User: The target is the chemotaxis protein CheW from Gemmatimonas: MSTFKSTALFAVRRRAVSTVERATFVCFSIGAHRLAGPVELIDRVLRPSTDTPGVSFEGRELPYADLASPLGLALGGGAVGLRRVLVAHVNDTWWALPVDAVHDVVSVDASEVLPLPAGHPDAHRVGAIATFTRGGSTVLVLDLVRLLR

The starting antibody Fv, numbered sequentially along each chain: VH: DVQLQESGPSLVKPSQTLSLTCSVTGDPDDIFLLSWIRKFPGNRLEYMGFVSEVGGTDYNPSLKSRISITRDTSKNQYYLDLNSVTTEDTATYYCANQSFDYWGQGTLVTVSA VL: DIVLTQSPATLSVTPGNSVSLSCRASQSVGRKLHWYQQKSHESPRLLIKYGKELASGIPSRFSGSGSGTDFTLSINSVETEDFGMYFCQQSYSHPLTFGGGTKLEIK

Here is the predicted structure of the unmutated complex.
């Protein structure tokens, strides 16, 4: 299984490189956490299907994959009408990822996407690799490639 | 399924603002990002940018000072404004969804005095 | 910006024969490369996602391969409706970029 890194993840790990690049993220929530994933990994954002354990996408039946429980998080922190499903293509596999809401899609300078400090307990628990600030809130960038293997 | 249709003027004078509309029909709730792409004479394609369902935008840096992409949620319409056009902006303009699997039919805009 | 170089610029083929079209990226894009067909006076049509995954409704005579910097679109037994322009596009890094295209024409 090959590990691909998005431009945002590449920019975070290559922050000292002389070329500044932009990174674009889909920002979503699970419970009280503001999270982000690279827009390049997310093909569609759908409304969840009622009464089924997944979504139909391009002739595929994709069961919901539980991103929240392995990270120690719980879905259900918001209004039901705000819930969305992220459809992602990661590690040559299609994933349907329920989230509590999608709040934003932002383009930020790579210099504003900061690696997490060593030993940050909430970042390690939720599998985050970087942060940035949006609207006064900290957004945690998840390593979706590692988390969805 | 969703259908996309571009509309707007076919002729714009240099220094003016090019303004286009993308109308979405079918199942408009399937549009999370609405993107604009243009094709120049000579078949060169350029990604211009998008606006999201929640209002956030991303613009190609080559256009950032001149481009605005907006949305009217009540009309299922999306708008492209490109300021201060020159003849170099002559192109066919397309709207498309996030993964570029739905495209409008395109509209040719000529920038000429 | 990631530059995508397509070759050849023009490819002449007799219907029934098979062809391969090349796309080379200026840096690795992993598998985040996609292929489109555009016929005269039509919009682009997605053929292949992520290097190898056939888009919905696309005939199985189309296939894609490659990763990193070198990608190939193959058409087995070209049909008359296949003539037109073919473009590659990368989604690894913003801004998203397209190749210069390959024109597939009847020999």
């Amino acid at each position: 299984m090959s590990t691909f890194k998005s431009t945002a993840l590449f920019a975070v790990r290559r922050r000292a490189v002389s070329t500044v690049e932009r990174a674009t993220f889909v920002c979503f929530s699970i419970g009280a956490h503001r999270l982000a994933g690279p827009v390049e990994l997310i093909d569609r954002v759908l409304r969840p299907s009622t009464d089924t354990p997944g979504v139909s996408f391009e002739g595929r039946e994709l069961p919901y994959a539980d991103l929240a429980s392995p990270l120690g998080l719980a879905l259900g922190g918001g209004a039901v009408g705000l819930r969305r499903v992220l459809v992602a293509h990661v590690n040559d596999t299609w994933w349907a990822l329920p989230v509590d809401a999608v709040h934003d899609v932002v383009s930020v300078d790579a210099s504003e996407v900061l690696p997490l400090p060593a030993g940050h307990p909430d970042a390690h628990r939720v599998g985050a690799i970087a942060t940035f600030t949006r609207g006064g809130s900290t957004v945690l960038v998840l390593d979706l490639v590692r988390l969805l293997r | 399924d969703v259908q996309l249709q571009e509309s707007g003027p076919s002729l714009v004078k240099p220094s003016q603002t090019l303004s286009l509309t993308c109308s979405v029909t079918g199942d408009p709730d399937d549009i999370f990002l609405l993107s604009w792409i243009r094709k120049f004479p000579g078949n060169r394609l350029e990604y211009m940018g998008f606006v999201s369902e929640v209002g956030g935008t991303d613009y190609n840096p080559s256009l950032k000072s001149r481009i605005s992409i907006t949305r009217d949620t009540s009309k299922n319409q999306y708008y492209l404004d490109l300021n201060s056009v020159t003849t170099e902006d002559t192109a066919t303009y397309y709207c498309a969804n996030q993964s570029f699997d739905y495209w409008g039919q395109g509209t040719l805009v000529t920038v000429s005095a | 910006d990631i530059v995508l170089t397509q070759s050849p610029a023009t490819l002449s083929v007799t219907p029934g024969n098979s062809v391969s079209l090349s796309c080379r990226a200026s840096q690795s894009v992993g598998r985040k490369l996609h292929w489109y067909q555009q016929k005269s006076h039509e919009s682009p049509r997605l053929l292949i996602k992520y290097g190898k995954e056939l888009a919905s409704g696309i005939p199985s005579r189309f296939s894609g391969s490659g990763s990193g910097t070198d990608f190939t679109l193959s058409i087995n037994s070209v049909e008359t409706e296949d003539f037109g322009m073919y473009f590659c596009q990368q989604s690894y890094s913003h801004p998203l970029t397209f190749g210069g295209g390959t024109k597939l024409e009847i020999k």

Model: All structures and binding changes here are computed predictions, not measurements.

User: Heavy-chain Ser52, in CDR-H2, rests against target Val105. Which direction does binding move with S52M?

Model: Sharply downward, the model predicts. No reliable pose emerges, perhaps because methionine is too long for this spot.

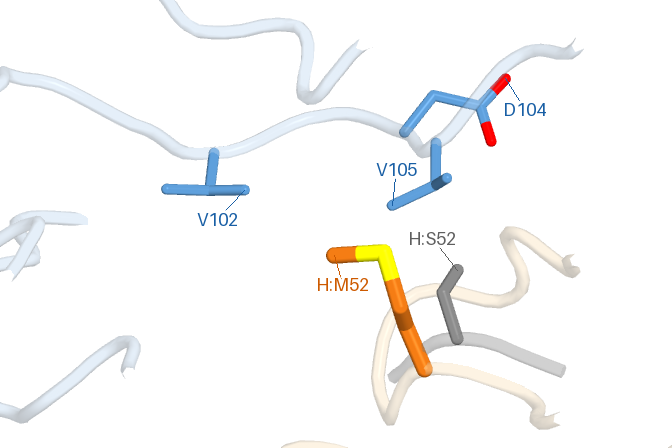
Heavy-chain S52M near target Val102, Asp104 and Val105, with the old side chain gray, the new one orange and target residues blue. Here and below, any dashes link polar atoms that lie close in one sampled model; the description keeps to bonds found in a majority of the models.

User: Heavy-chain Phe32, in CDR-H1, packs against target Val26, Val45, Val102 and Val105. Explain what F32V does to binding.

Model: It severely impairs predicted binding, leaving the pose uncertain. Valine is probably too small to cover the hydrophobic patch that the ring spans.

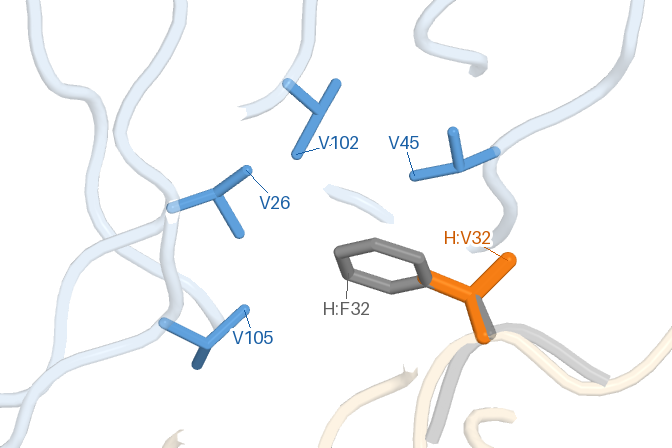
Heavy-chain F32V, laid onto the earlier pose, with target Val26, Val45, Val102 and Val105.

User: Heavy-chain Leu33 also contacts target Val105. Rate L33I: helps, hurts, or neutral?

Model: It helps in the predictions, making this the best design so far. Ile33 only grazes target Val39, and the salt bridge to target Arg47 passes from heavy-chain Asp29 to Asp30. These contacts don't clearly explain the gain.

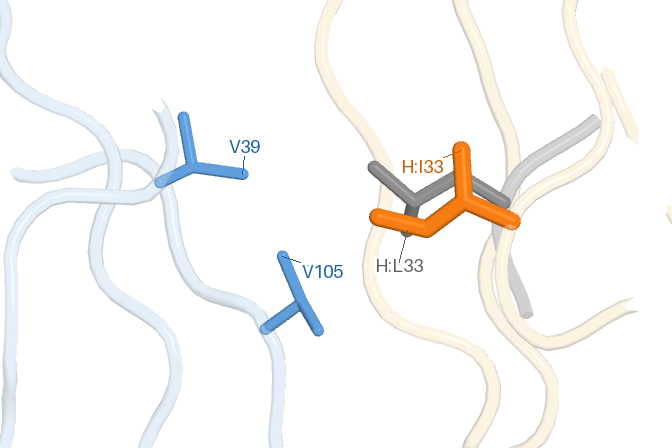
Heavy-chain L33I with target Val39 and Val105.

User: Heavy-chain Gly56, in CDR-H2, brushes target Asp104 and Val105. With Ile33 kept, which way does G56P move binding?

Model: Far downward in the model, which finds no dependable pose. Proline may forbid a loop shape that glycine allows.

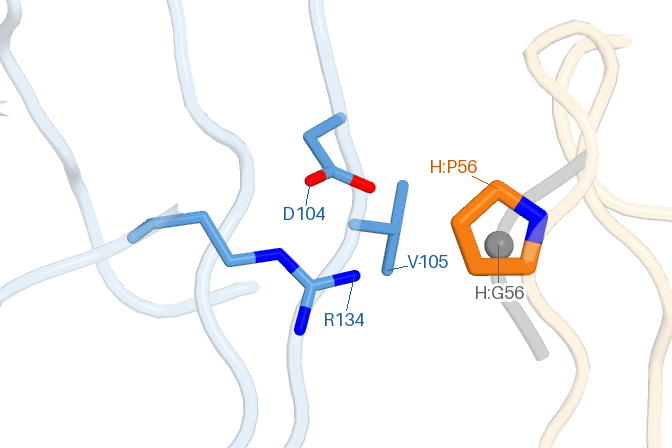
Heavy-chain G56P near target Asp104, Val105 and Arg134.

User: Heavy-chain Asp101, in CDR-H3, forms a salt bridge with target Arg44 but lies near target Glu58. What does D101K do?

Model: It greatly weakens predicted binding. Lys101 finds no lasting partner, so pairing with Arg44 seems to matter more than relieving repulsion from Glu58.

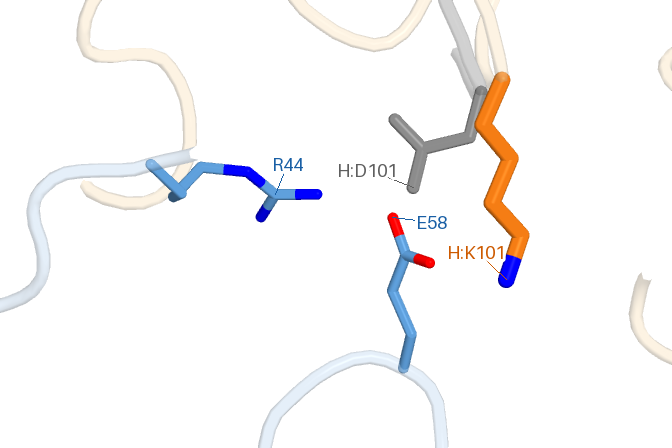
Heavy-chain D101K with target Arg44 and Glu58.

User: Heavy-chain Asp30 packs against target Arg47, with a salt bridge and a hydrogen bond to its backbone. How do you rate D30G?

Model: It is predicted to hurt badly. Gly30 keeps no stable contact. Losing the acid likely costs that grip, and glycine may also loosen CDR-H1.

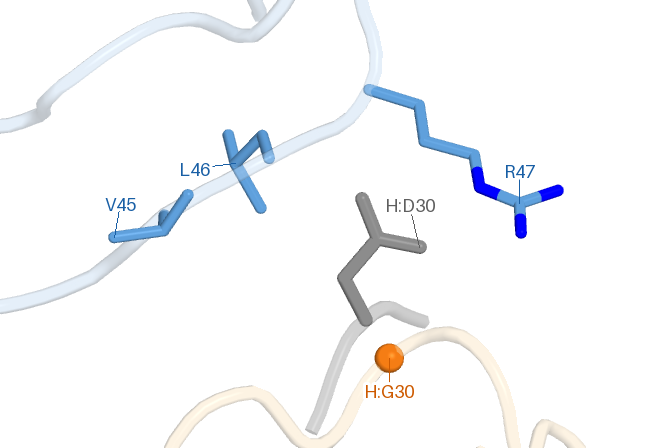
Heavy-chain D30G near target Val45, Leu46 and Arg47.

User: This mutant combines heavy-chain G56I with light-chain K49T and S91D. Gly56 brushes target Asp104 and Val105, framework Lys49 pairs with target Glu58 and packs on Trp94, and Ser91 grazes target Glu40. Where does binding go?

Model: Steeply downward, by prediction, with no trustworthy pose. Removing a salt bridge or placing an acid near Glu40 could be costly, but no single change can be blamed.

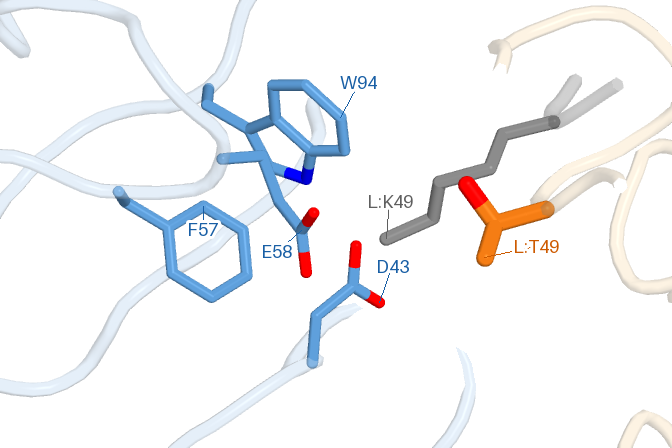
Light-chain K49T with target Asp43, Phe57, Glu58 and Trp94.

User: Light-chain Ser93, in CDR-L3, lightly touches target Glu40. Explain the effect of S93Q.

Model: It enhances predicted binding and joins Ile33 in the best design so far. Gln93 still only skims Glu40, while target Arg47 switches back to heavy-chain Asp29. The contacts offer no clear reason.

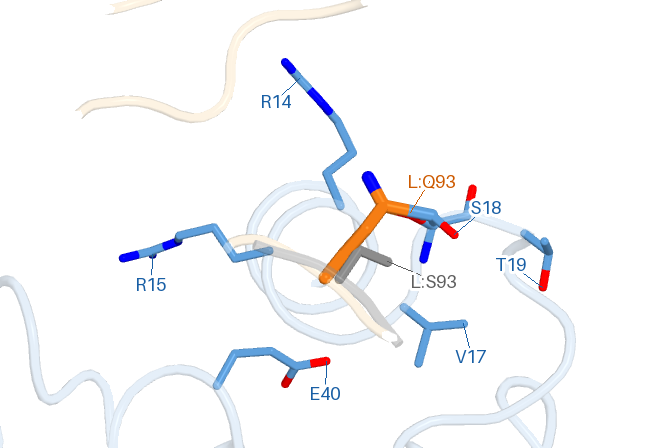
Light-chain S93Q with target Glu40 and nearby Arg14, Arg15, Val17, Ser18 and Thr19.

User: Rate heavy-chain G56Y with light-chain Y50N and S56N. Gly56 grazes target Val105. In CDR-L2, Tyr50 hydrogen-bonds to target Asp43 and packs against it, His89 and Trp94, while Ser56 brushes target Glu58.

Model: They hurt greatly in the model, and the pose shifts. Tyr56 lies against target Asp104, Val105, Val106 and Arg134, but Asn50 hardly reaches Asp43 and Asn56 has no persistent contact. Losing the Tyr50 ring or crowding CDR-H2 could each be responsible.

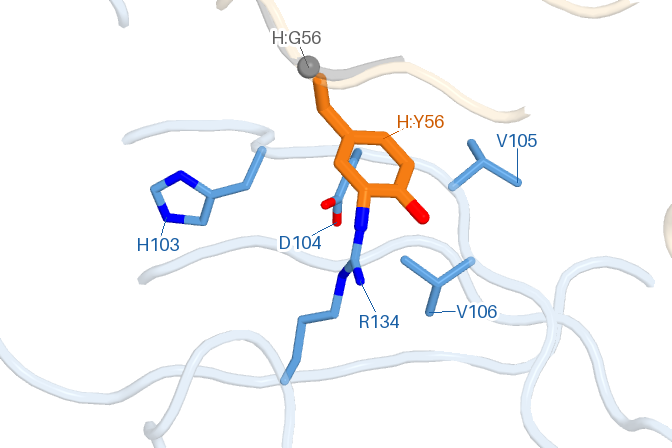
Heavy-chain G56Y, with the old binder laid onto the new pose, near target His103, Asp104, Val105, Val106 and Arg134.

User: Light-chain Lys32, in CDR-L1, hydrogen-bonds to the backbone of target Glu40. Which direction does binding take with K32Y?

Model: Strongly downward, as computed. Tyr32 packs on target Leu41, but the lysine's bond is gone, as is a backbone hydrogen bond from light-chain His94 to Glu40. In this setting, the new packing apparently cannot repay those losses.

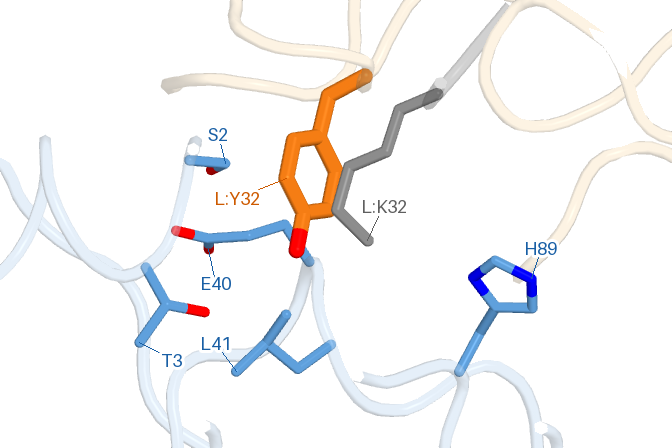
Light-chain K32Y near target Ser2, Thr3, Glu40, Leu41 and His89.

User: Light-chain Gly30, in the same loop, has no regular target contact. What does G30S do to binding?

Model: It leaves predicted binding essentially unchanged and is not kept. Ser30 doesn't engage the target either, which probably explains the tolerance.

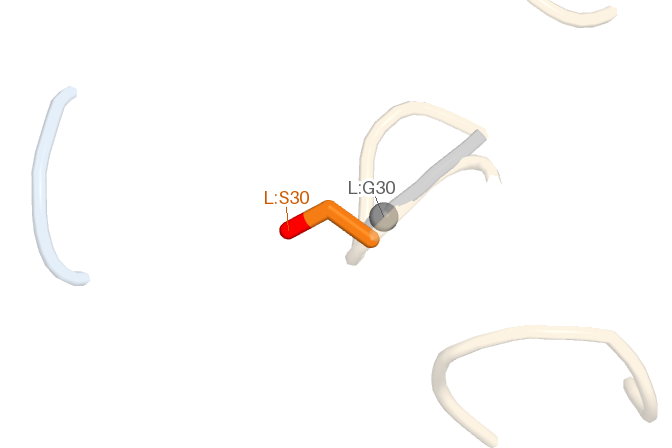
Light-chain G30S, with no target residue close enough to draw.

User: Now light-chain K32Y comes with light-chain R31S and heavy-chain D58Y. Lys32 bonds to the target Glu40 backbone, Arg31 forms a salt bridge with target Asp92, and Asp58 hydrogen-bonds to target Thr24. Helps, hurts, or neutral?

Model: The trio is predicted to help, and all three enter the best design so far. Tyr32 packs on Leu41 and now also hydrogen-bonds to the target His89 backbone, while light-chain His94 gains a hydrogen bond to Glu40. Ser31 only skims Asp92, and Tyr58 grazes target Thr24 and Ser107. Since K32Y alone fares poorly, context matters. The smaller Ser31 may let the ring settle, though neither companion change is tested separately.

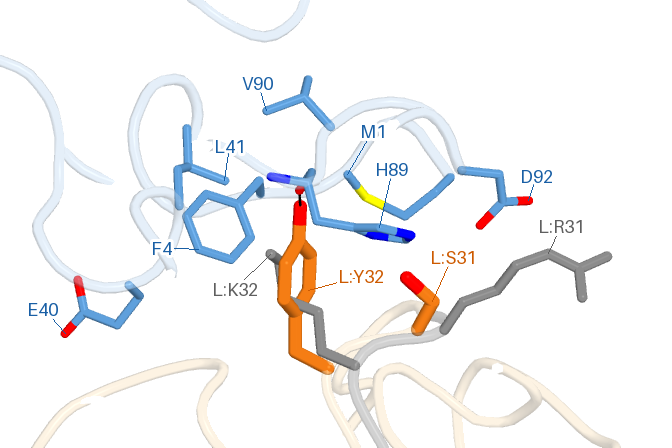
Light-chain K32Y and R31S near target Met1, Phe4, Glu40, Leu41, His89, Val90 and Asp92.

User: Heavy-chain Glu53 forms salt bridges with target Arg47 and Arg84, Val54 packs on target His103 and Asp104, and Ser99 hydrogen-bonds to target Arg44. Where does binding move with heavy-chain E53N, V54G and S99R?

Model: Nowhere; it stays about flat in the predictions, so they are not kept. Asn53 loses both bridges and Gly54 only brushes Asp104. However, Arg99 pairs with target Asp43 and bonds to the Glu40 backbone, while heavy-chain Ser52 and Gly56 gain hydrogen bonds to Asp104. Gains and losses plausibly cancel.

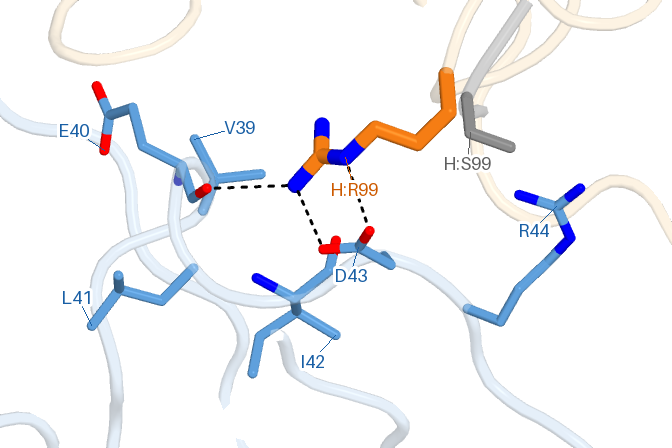
Heavy-chain S99R with target Val39, Glu40, Leu41, Ile42, Asp43 and Arg44.

User: Explain the effect of heavy-chain D29W and Q98W with light-chain S91K. Asp29 now has no steady partner, Gln98 bonds to the target Ile42 backbone and packs on Asp43, and Ser91 grazes target Glu40.

Model: They impair modelled binding severely. Trp29 packs on target Val45, Arg84 and Val102, Trp98 keeps the glutamine's contacts and adds target Val39, and Lys91 only skims Glu40. Yet heavy-chain Phe32 loses Val102, heavy-chain Glu53 loses Arg84, and light-chain His94 loses its backbone bond to Glu40. The added bulk may displace better contacts, though the changes can't be separated.

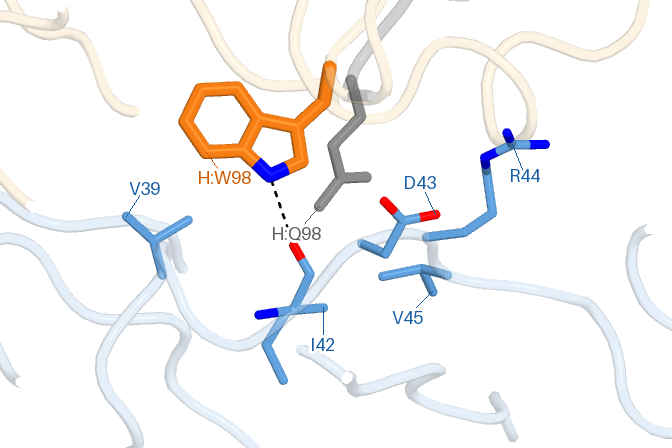
Heavy-chain Q98W with target Val39, Ile42, Asp43, Arg44 and Val45.

User: Rate heavy-chain Y58M with light-chain S31Y and K49Y. Tyr58 grazes target Thr24 and Ser107, Ser31 skims target Asp92, and Lys49 bridges target Asp43 and Glu58 while lying near Arg44.

Model: They are expected to hurt heavily, and no credible pose is found. Tyr49 cannot form the lysine's salt bridges, and Tyr31 might crowd Tyr32, but the cause remains uncertain.

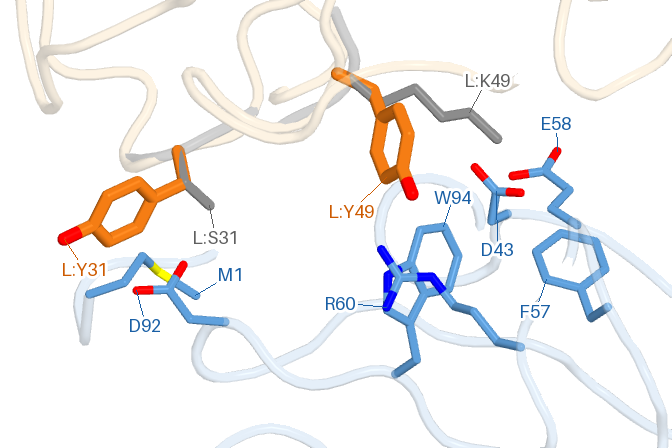
Light-chain K49Y and S31Y, laid onto the earlier pose, near target Met1, Asp43, Phe57, Glu58, Arg60, Asp92 and Trp94.

User: Which design comes out best overall?

Model: The one with heavy-chain L33I and D58Y and light-chain R31S, K32Y and S93Q. It is predicted to bind far better than the start, with a confidently modelled interface.

Its sequence: VH: DVQLQESGPSLVKPSQTLSLTCSVTGDPDDIFILSWIRKFPGNRLEYMGFVSEVGGTYYNPSLKSRISITRDTSKNQYYLDLNSVTTEDTATYYCANQSFDYWGQGTLVTVSA VL: DIVLTQSPATLSVTPGNSVSLSCRASQSVGSYLHWYQQKSHESPRLLIKYGKELASGIPSRFSGSGSGTDFTLSINSVETEDFGMYFCQQSYQHPLTFGGGTKLEIK

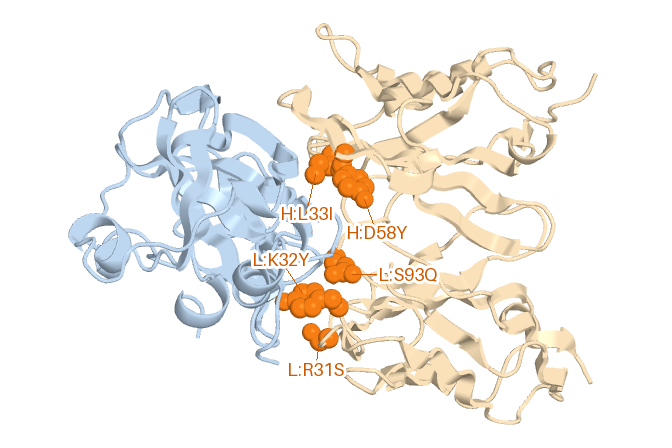
The whole final complex, with the target pale blue, the binder pale orange and side chains that differ from the start as orange spheres.

User: What does this target want from a binder?

Model: The predictions favor a large aromatic at heavy-chain 32 over the target's valine patch, with heavy-chain Phe50 and a small residue at 52 against Val105. They also favor an acid at heavy-chain 101 for target Arg44, and acids within reach of Arg47, whose partner varies among heavy-chain Asp29, Asp30 and Glu53.

Light-chain Lys49 complements target Asp43 and Glu58, Tyr50 covers Asp43, His89 and Trp94, and His94 holds Glu40. The evidence for Lys49 and Tyr50 is less direct, since they change only in combined mutants. Light-chain Tyr32 is favored only alongside light-chain Ser31 and heavy-chain Tyr58. Heavy-chain Ile33 and light-chain Gln93 are favored for unclear reasons.

The predictions argue against shrinking heavy-chain Phe32, reversing the charge of Asp101, stripping Asp30 to glycine or putting methionine at 52. Every mutant replacing heavy-chain Gly56 also fares poorly, and bulky additions that gain contacts can still lower predicted binding.